Student: The target is the flagellar secretion chaperone FliS from Lachnospiraceae.

Target sequence: MKKETSVYASYANQKVLGATPAELTLMLYDGAIKFCNIAESAIEKKEIEKVHQNLLRAERIIEYLRATLDMKYPVAQDFDNMYSYIYKRLVEVNVTKEVEILQEINGHLHAIRDTWVQVMEKNHVRTPEAVGY

Starting binder: SFKRLLKKIKKLRKQMKIEKKLKKEIKKNKKVKKEYEKVDKKVFKMAEEFFKANRVKASDNIEELEELLDFYINQ

Here is the predicted structure of the unmutated complex.
């Protein structure tokens, strides 16, 4: 078998390059939700470095989503406002460790994510199976 | 404000609920079919705007996407 790096790059390129923009967006929403869930559990267990690392990963996902918005469409500003708010709350909970802030963020991410899935179904885009949610 | 997207999501979900109700009624009346088609077009247009506004593409930065999506890749 070839080196792990070689095999990893092949699988990763194939999965990411083969996904539609809508599927990638859903994967990013699911990723942000998963990292927030891990961080919430880590707060309860007092695993502070784990909290920090997982919230940073969620923050990076939100930054990436903001960076790829197409501002030609008026709704993109609404997405940016929401992403900006979620980002600020992620930064805040990373400092304060207030689980209630994460629960609020989770609600917003699920609202966006669940609507995105419904929109994908309406447009006949197949919904990829998410890894544990 | 951050709540503006939430309002648009609520509106879209409301239109989808109306569409679903009209779809159930469609066999009863030609006018219901025409109303369904109007709502369906509106929902599709709103959905298309959502998709086009979020243009996450792998081709431009696959390495960053791989890092962000690590939990999918390392399964």
């Amino acid at each position: 078998m070839k080196k792990e790096t070689s095999v990893y790059a092949s699988y990763a390129n194939q999965k990411v390059l083969g996904a539609t923009p809508a599927e990638l967006t859903l994967m990013l929403y699911d990723g942000a939700i998963k990292f927030c869930n891990i961080a919430e559990s880590a707060i309860e267990k007092k695993e502070i470095e784990k909290v920090h690392q997982n919230l940073l990963r969620a923050e990076r996902i939100i930054e990436y989503l903001r960076a790829t918005l197409d501002m030609k469409y008026p709704v993109a500003q609404d997405f940016d406002n929401m992403y900006s708010y979620i980002y600020k709350r992620l930064v805040e909970v990373n400092v304060t460790k207030e689980v209630e802030i994460l629960q609020e963020i989770n609600g917003h991410l699920h609202a966006i994510r669940d609507t995105w899935v419904q929109v994908m179904e309406k447009n006949h885009v197949r919904t990829p199976e998410a890894v544990g949610y | 404000s951050f709540k503006r997207l939430l309002k648009k999501i609520k509106k879209l979900r409301k239109q989808m609920k109306i569409e679903k109700k009209l779809k159930k009624e469609i066999k009863k009346n030609k006018k219901v079919k025409k109303e369904y088609e109007k709502v369906d077009k509106k929902v599709f247009k709103m959905a298309e705007e959502f998709f086009k506004a979020n243009r996450v593409k792998a081709s431009d930065n696959i390495e960053e996407l791989e890092e962000l999506l690590d939990f999918y890749i390392n399964q």

Every structure and binding effect here is a computed prediction rather than a measurement.

Suppose someone swaps R4->N + F50->S into the binder. Is that an upgrade?

Tutor: No, a large predicted downgrade. Binder R4 forms a salt bridge with target D78, and binder F50 rests against target V75 and F79. The mutant cannot be placed reliably. Losing either the charge or the hydrophobic ring could be responsible.

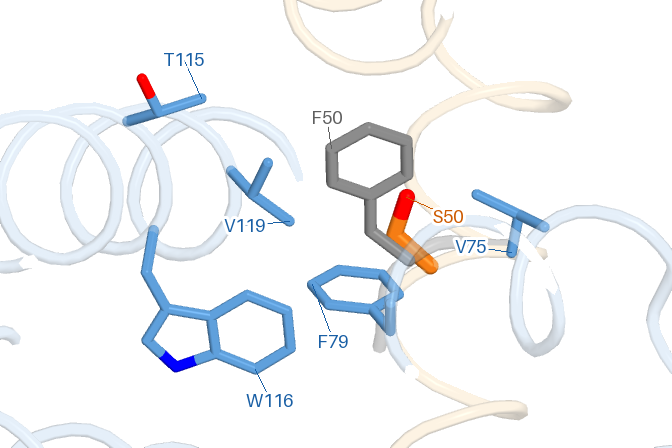
Binder edit F50->S near target V75, F79 and V119, with the old side chain gray, the new one orange and target residues blue. Each close-up shows one of several predicted models, with close polar atoms joined by dashes; the text counts only contacts that most of the models share.

Student: Would one expect A53->F + E66->V to bind less well than the starting design?

Tutor: Yes, weaker binding is expected. Binder A53 touches target A76 and shares a backbone hydrogen bond with target D70, while binder E66 only grazes target A12, N13 and V16. The mutant's position is uncertain, but phenylalanine may be too bulky for such a close backbone approach.

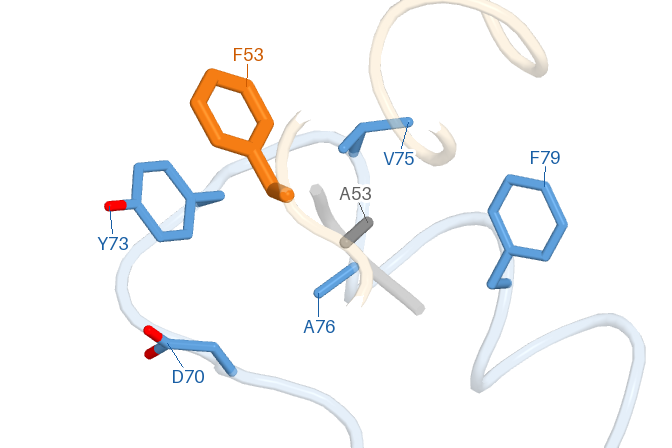
Binder edit A53->F near target D70, Y73 and A76.

Student: Does S1->P + Y72->K retain, exceed or fall short of the starting design's binding?

Tutor: It is predicted to fall short. Binder S1 hardly reaches target N81, but Y72, on the binder's fourth helix, lies against target M27 and hydrogen-bonds to D30. Losing that tyrosine seems the likelier cost, though there is no dependable model of the mutant complex.

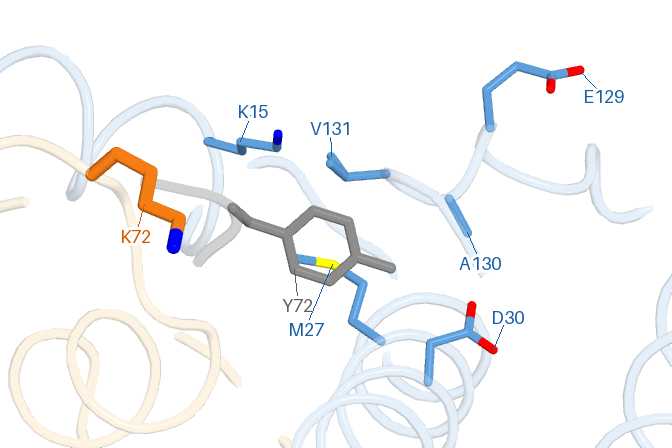
Binder edit Y72->K, overlaid on the earlier pose, near target K15, M27 and D30.

Student: Is I9->Q + I73->L a stronger or weaker binder than the start?

Tutor: Weaker, by prediction. Binder I9 nestles against target I112 and T115, and binder I73 meets target A12. The new contacts are uncertain. Polar glutamine may suit that largely hydrophobic patch poorly, but either edit could contribute.

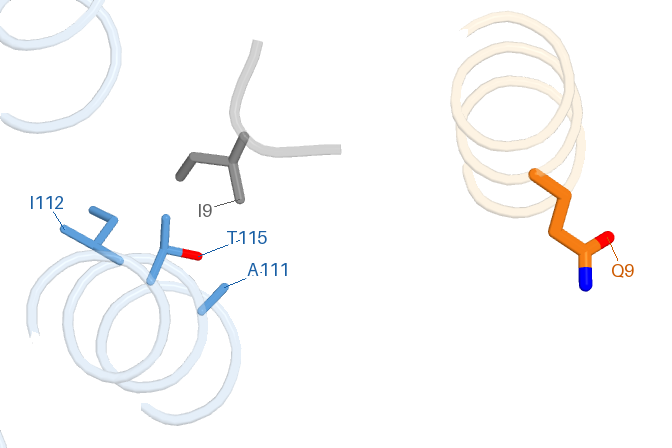
Binder edit I9->Q, overlaid on the earlier pose, near target A111, I112 and T115.

Student: Suppose someone swaps in A58->K. Would that be an upgrade?

Tutor: Yes, a predicted upgrade, making this the best design so far. In the binder loop before the fourth helix, A58 touches target V16 and L17. Lysine instead hydrogen-bonds to the backbone of target L17 and A19 and lies along L24. Its amine plausibly suits the carbonyls exposed where a target helix ends, outweighing losses such as binder Y72's hydrogen bond to target D30.

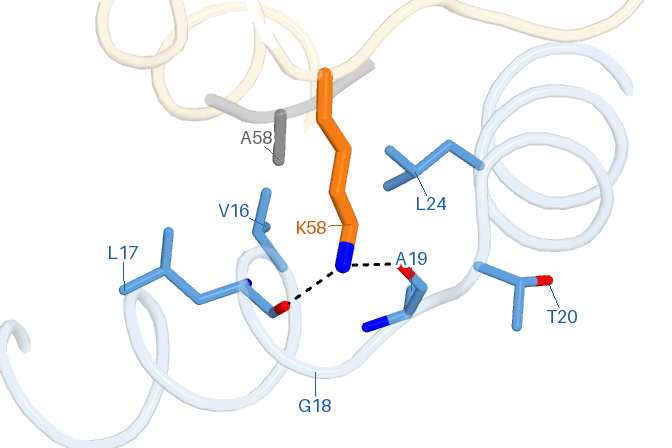
Binder edit A58->K near target L17, A19 and L24.

Student: With K58 kept, would one expect F71->Y to weaken binding?

Tutor: Yes, weaker binding is expected. Binder F71 sits against target K34, F35 and I38, whereas tyrosine contacts target R57 instead. The added hydroxyl may be unwelcome in that mostly nonpolar spot, displacing the ring.

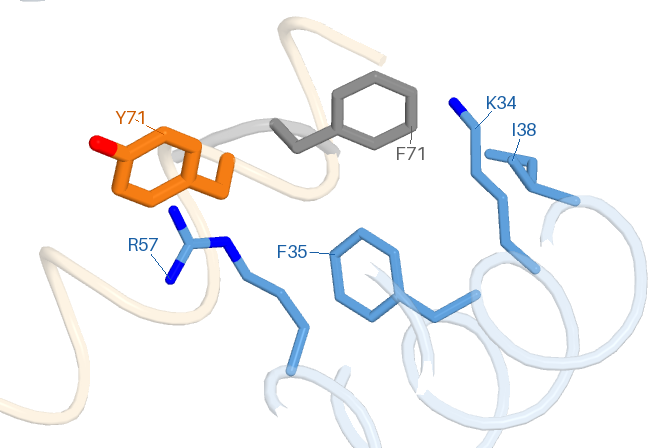
Binder edit F71->Y near target K34, F35, I38 and R57.

Student: Does L5->F match, exceed or fall short of the best design so far?

Tutor: Its computed binding falls short. L5, on the binder's first helix, contacts target D78, F79 and M82. Phenylalanine keeps these and adds target I112, so the contacts do not explain the decline.

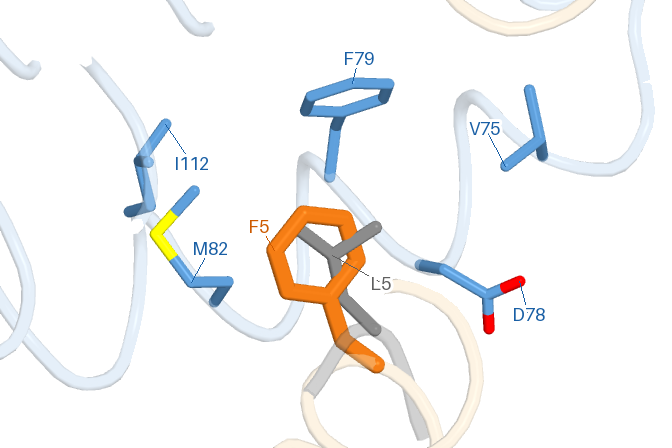
Binder edit L5->F near target D78, F79, M82 and I112.

Student: Is A53->R + E66->Q stronger or weaker than the best design so far?

Tutor: Far weaker, as modelled. Binder A53 is tucked against target Y73 and A76 beside its backbone bond to D70, and binder E66 meets target N13 and V16. No trustworthy arrangement emerges for the mutant. A long, charged arginine might crowd alanine's site.

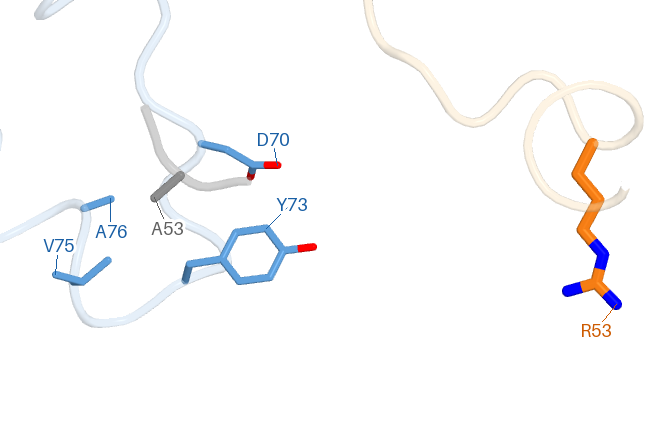
Binder edit A53->R, overlaid on the earlier pose, near target D70, Y73 and A76.

Student: Suppose the edits are F50->D + K58->E. Is that an upgrade?

Tutor: No, a large predicted downgrade. Binder F50 covers target V75, F79 and V119, while binder K58 bonds to the target backbone. The mutant's placement is unclear, but both acids look unsuitable: aspartate would bring charge to a hydrophobic patch, and glutamate cannot donate lysine's hydrogen bonds.

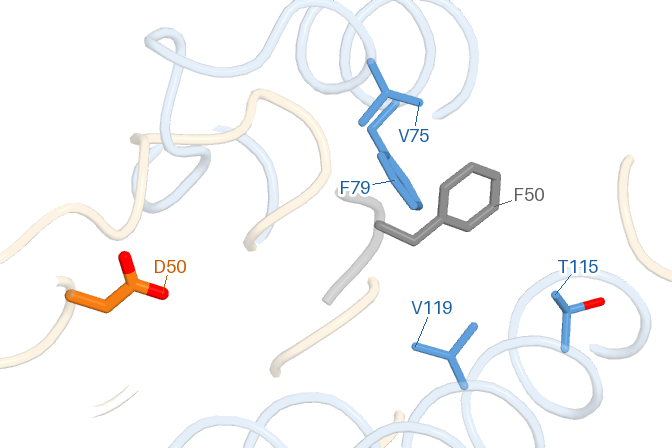
Binder edit F50->D, overlaid on the earlier pose, near target V75, F79 and V119.

Student: Would one expect L5->V + A53->P to bind less well than the best design so far?

Tutor: Yes, the prediction is weaker binding. Valine keeps leucine's partners, and proline keeps the backbone bond to target D70 while adding target V75 and F79. However, binder L6 and K8 lose their packing against target M82 and D78 respectively, and binder D40 loses a salt bridge to target R126. The helices may sit less snugly.

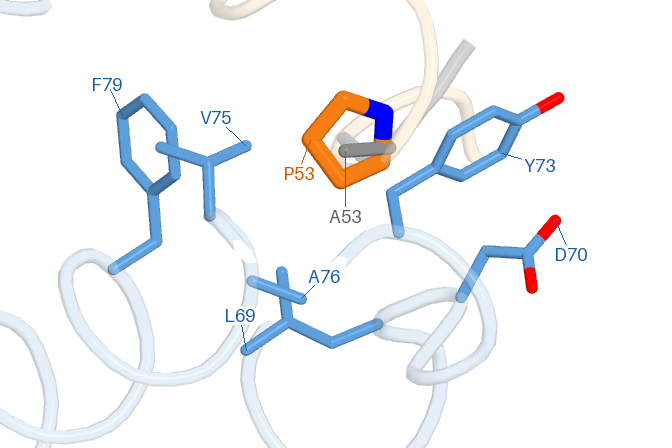
Binder edit A53->P near target D70, V75 and F79.

Student: Does A53->Y + V56->L retain, exceed or fall short of the binding of the best design so far?

Tutor: It is predicted to fall far short. Tyrosine keeps the bond to target D70 but trades target Y73 for V75 and F79. Leucine loses binder V56's backbone hydrogen bond to target T25, and binder N54 loses its bond to target Y83. The extra bulk may distort this stretch, though neither edit is isolated.

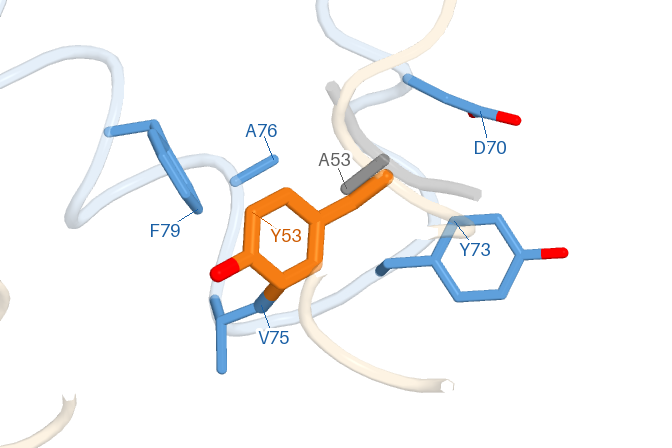
Binder edit A53->Y near target D70, Y73, V75 and F79.

Student: Is E19->S + F51->L a stronger or weaker binder?

Tutor: Stronger, by prediction, so both edits join K58 in the best design so far. Serine gives up binder E19's salt bridge with target K122. Leucine keeps binder F51's contacts with target W116, V119 and N123 but drops A22, while binder R13 gains a hydrogen bond to target Q118. A smaller hydrophobic residue may let the helices settle better, but the credit cannot be divided.

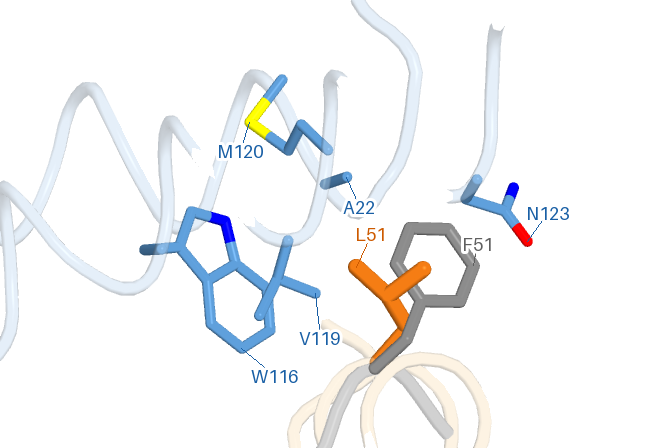
Binder edit F51->L near target A22, W116, V119 and N123.

Student: Would one anticipate weaker binding from adding L12->H + E64->N?

Tutor: Yes, much weaker binding is predicted. Binder L12 just brushes target T115 and V119, and histidine makes no lasting contact. Binder E64 leans on target Y64, which the shorter asparagine scarcely reaches. These modest changes do not readily explain so large a drop.

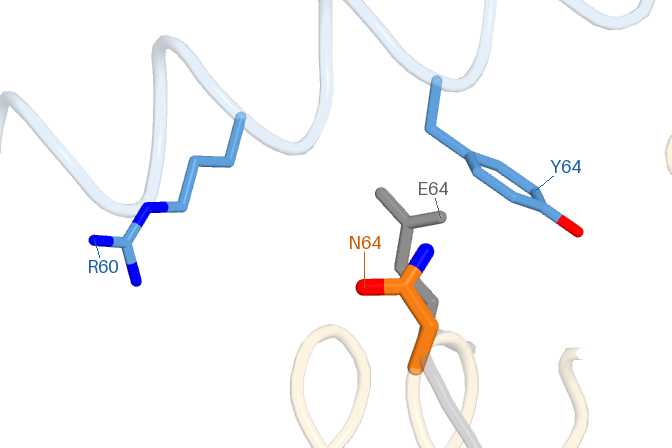
Binder edit E64->N near target R60 and Y64.

Student: Suppose someone introduces A47->V + Q75->D. Is that an upgrade?

Tutor: Yes, a computed upgrade, and both edits are carried forward. On the binder's third helix, valine keeps alanine's contacts with target V119 and K122 and also reaches N123. At the binder's end, Q75 only skims target K34, whereas aspartate forms a salt bridge with it. Fuller packing, charge pairing or both could help.

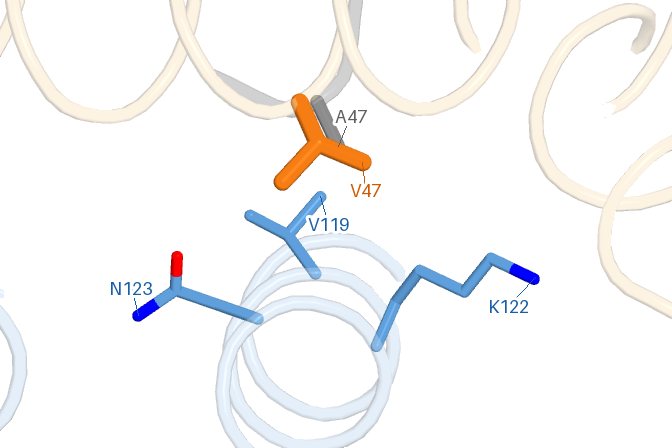
Binder edit A47->V near target V119, K122 and N123.

Student: Does I9->Q + K23->E retain, exceed or fall short of that design's binding?

Tutor: It falls far short in the predictions. Binder K23 has no persistent target contact, whereas binder I9 lies against target I112 and T115. That points toward the glutamine, but the mutant has no reliable placement, and the charge reversal could matter too.

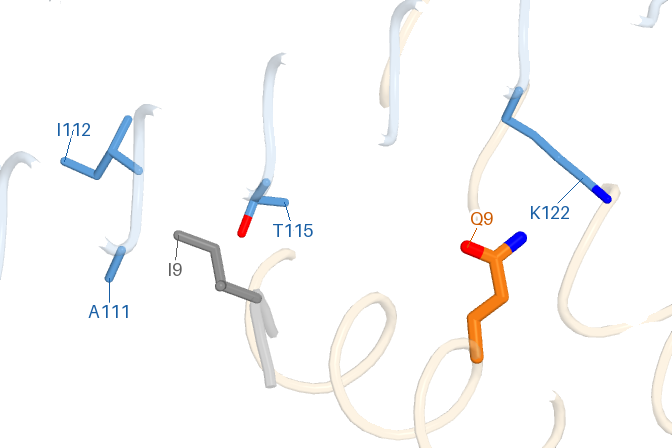
Binder edit I9->Q, overlaid on the earlier pose, near target I112 and T115.

Student: Is I9->Q + R55->G stronger or weaker than the best design so far?

Tutor: Far weaker, as computed. Besides losing isoleucine, it removes the binder arginine that touches target P21 and Y133. Glycine may also loosen the binder's loop, although how this mutant sits is unresolved.

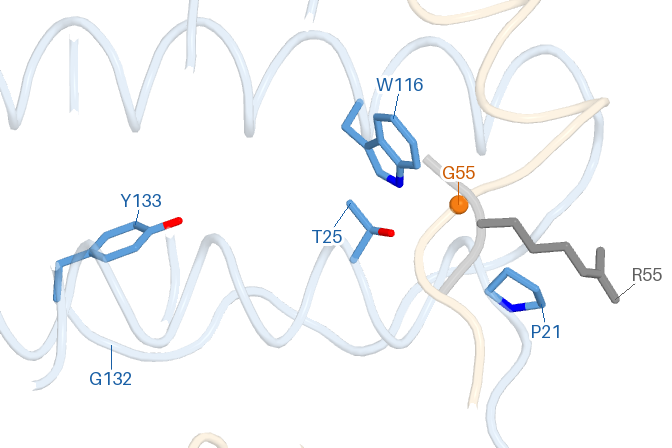
Binder edit R55->G near target P21 and Y133.

Student: Suppose the pair is I9->Q + K58->V. Would that improve binding?

Tutor: No, it is a large predicted downgrade. Glutamine keeps target T115 but loses I112. Valine touches target V16, L17 and L24, yet cannot make lysine's hydrogen bonds to the target backbone. Both losses plausibly count.

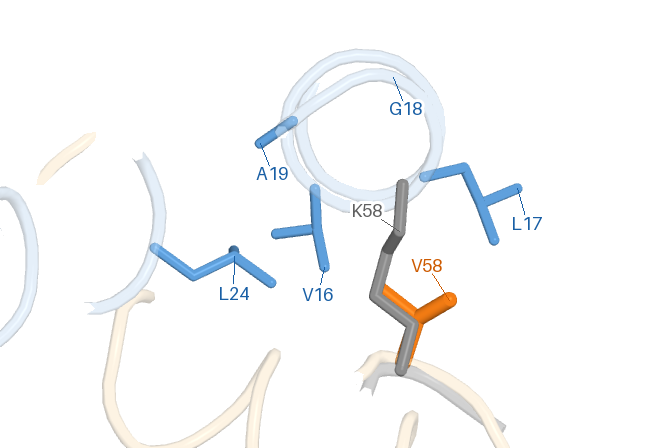
Binder edit K58->V near target V16, L17, A19 and L24.

Student: Would one expect N54->A to bind less well than the best design so far?

Tutor: No, comparable binding is expected, and the edit is not kept. Alanine still touches target F79 and W116 but loses hydrogen bonds to target Y83 and T25. Binder V56 gains a backbone bond to target T25, which may compensate. The asparagine side chain appears dispensable.

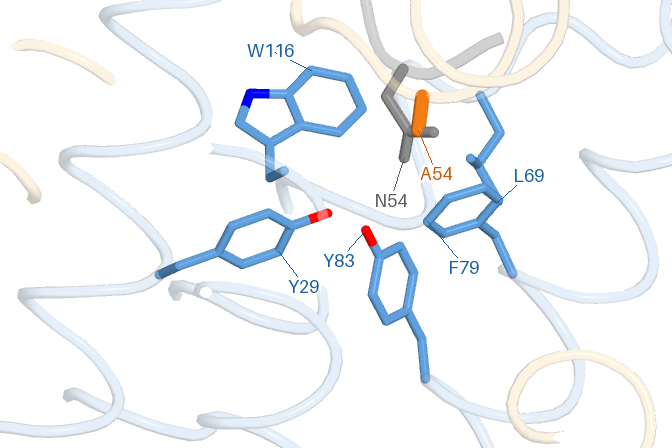
Binder edit N54->A near target F79, Y83 and W116.

Student: Which design is best overall?

Tutor: The one carrying E19->S + A47->V + F51->L + K58 from the earlier A58->K edit, together with Q75->D. It is predicted to bind far better than the start, with a confidently modelled interface.

Final sequence: SFKRLLKKIKKLRKQMKISKKLKKEIKKNKKVKKEYEKVDKKVFKMVEEFLKANRVKKSDNIEELEELLDFYIND

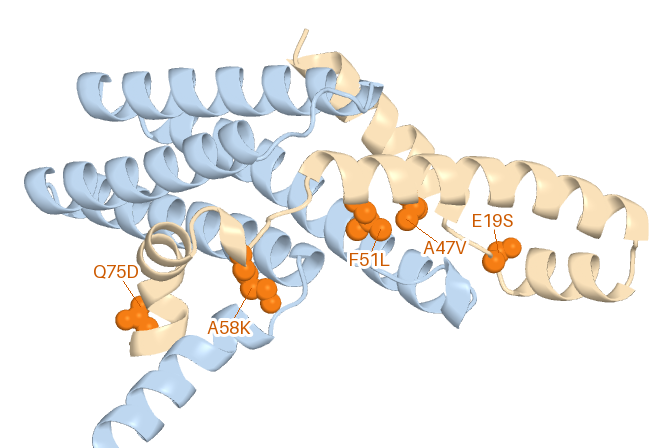
The final complex, with the target pale blue, the binder pale orange and side chains that differ from the start as orange spheres.

Student: What does this target want from a binder?

Tutor: The predictions favor well-fitted hydrophobic side chains on three binder helices. L5 and I9 cover target F79, M82 and I112. Binder V47, F50 and L51 cover target V75, F79, W116 and V119. Binder L65, L68, L69, F71 and Y72 line the surface around target M27, L28 and F35.

Among polar contacts, the clearest gain is lysine at binder position 58, bonding to the target backbone. Binder R4 and K8 pair with target D78, binder D40 with target K122, and binder D75 with target K34. Position 53 of the binder seems best left as alanine, while 54 accepts asparagine or alanine.

The predictions disfavor phenylalanine at binder position 5 and tyrosine at 71. Less certainly, because those edits come in pairs, they argue against polar residues at 9 or 50, bulk at 53, and giving up K58 or Y72.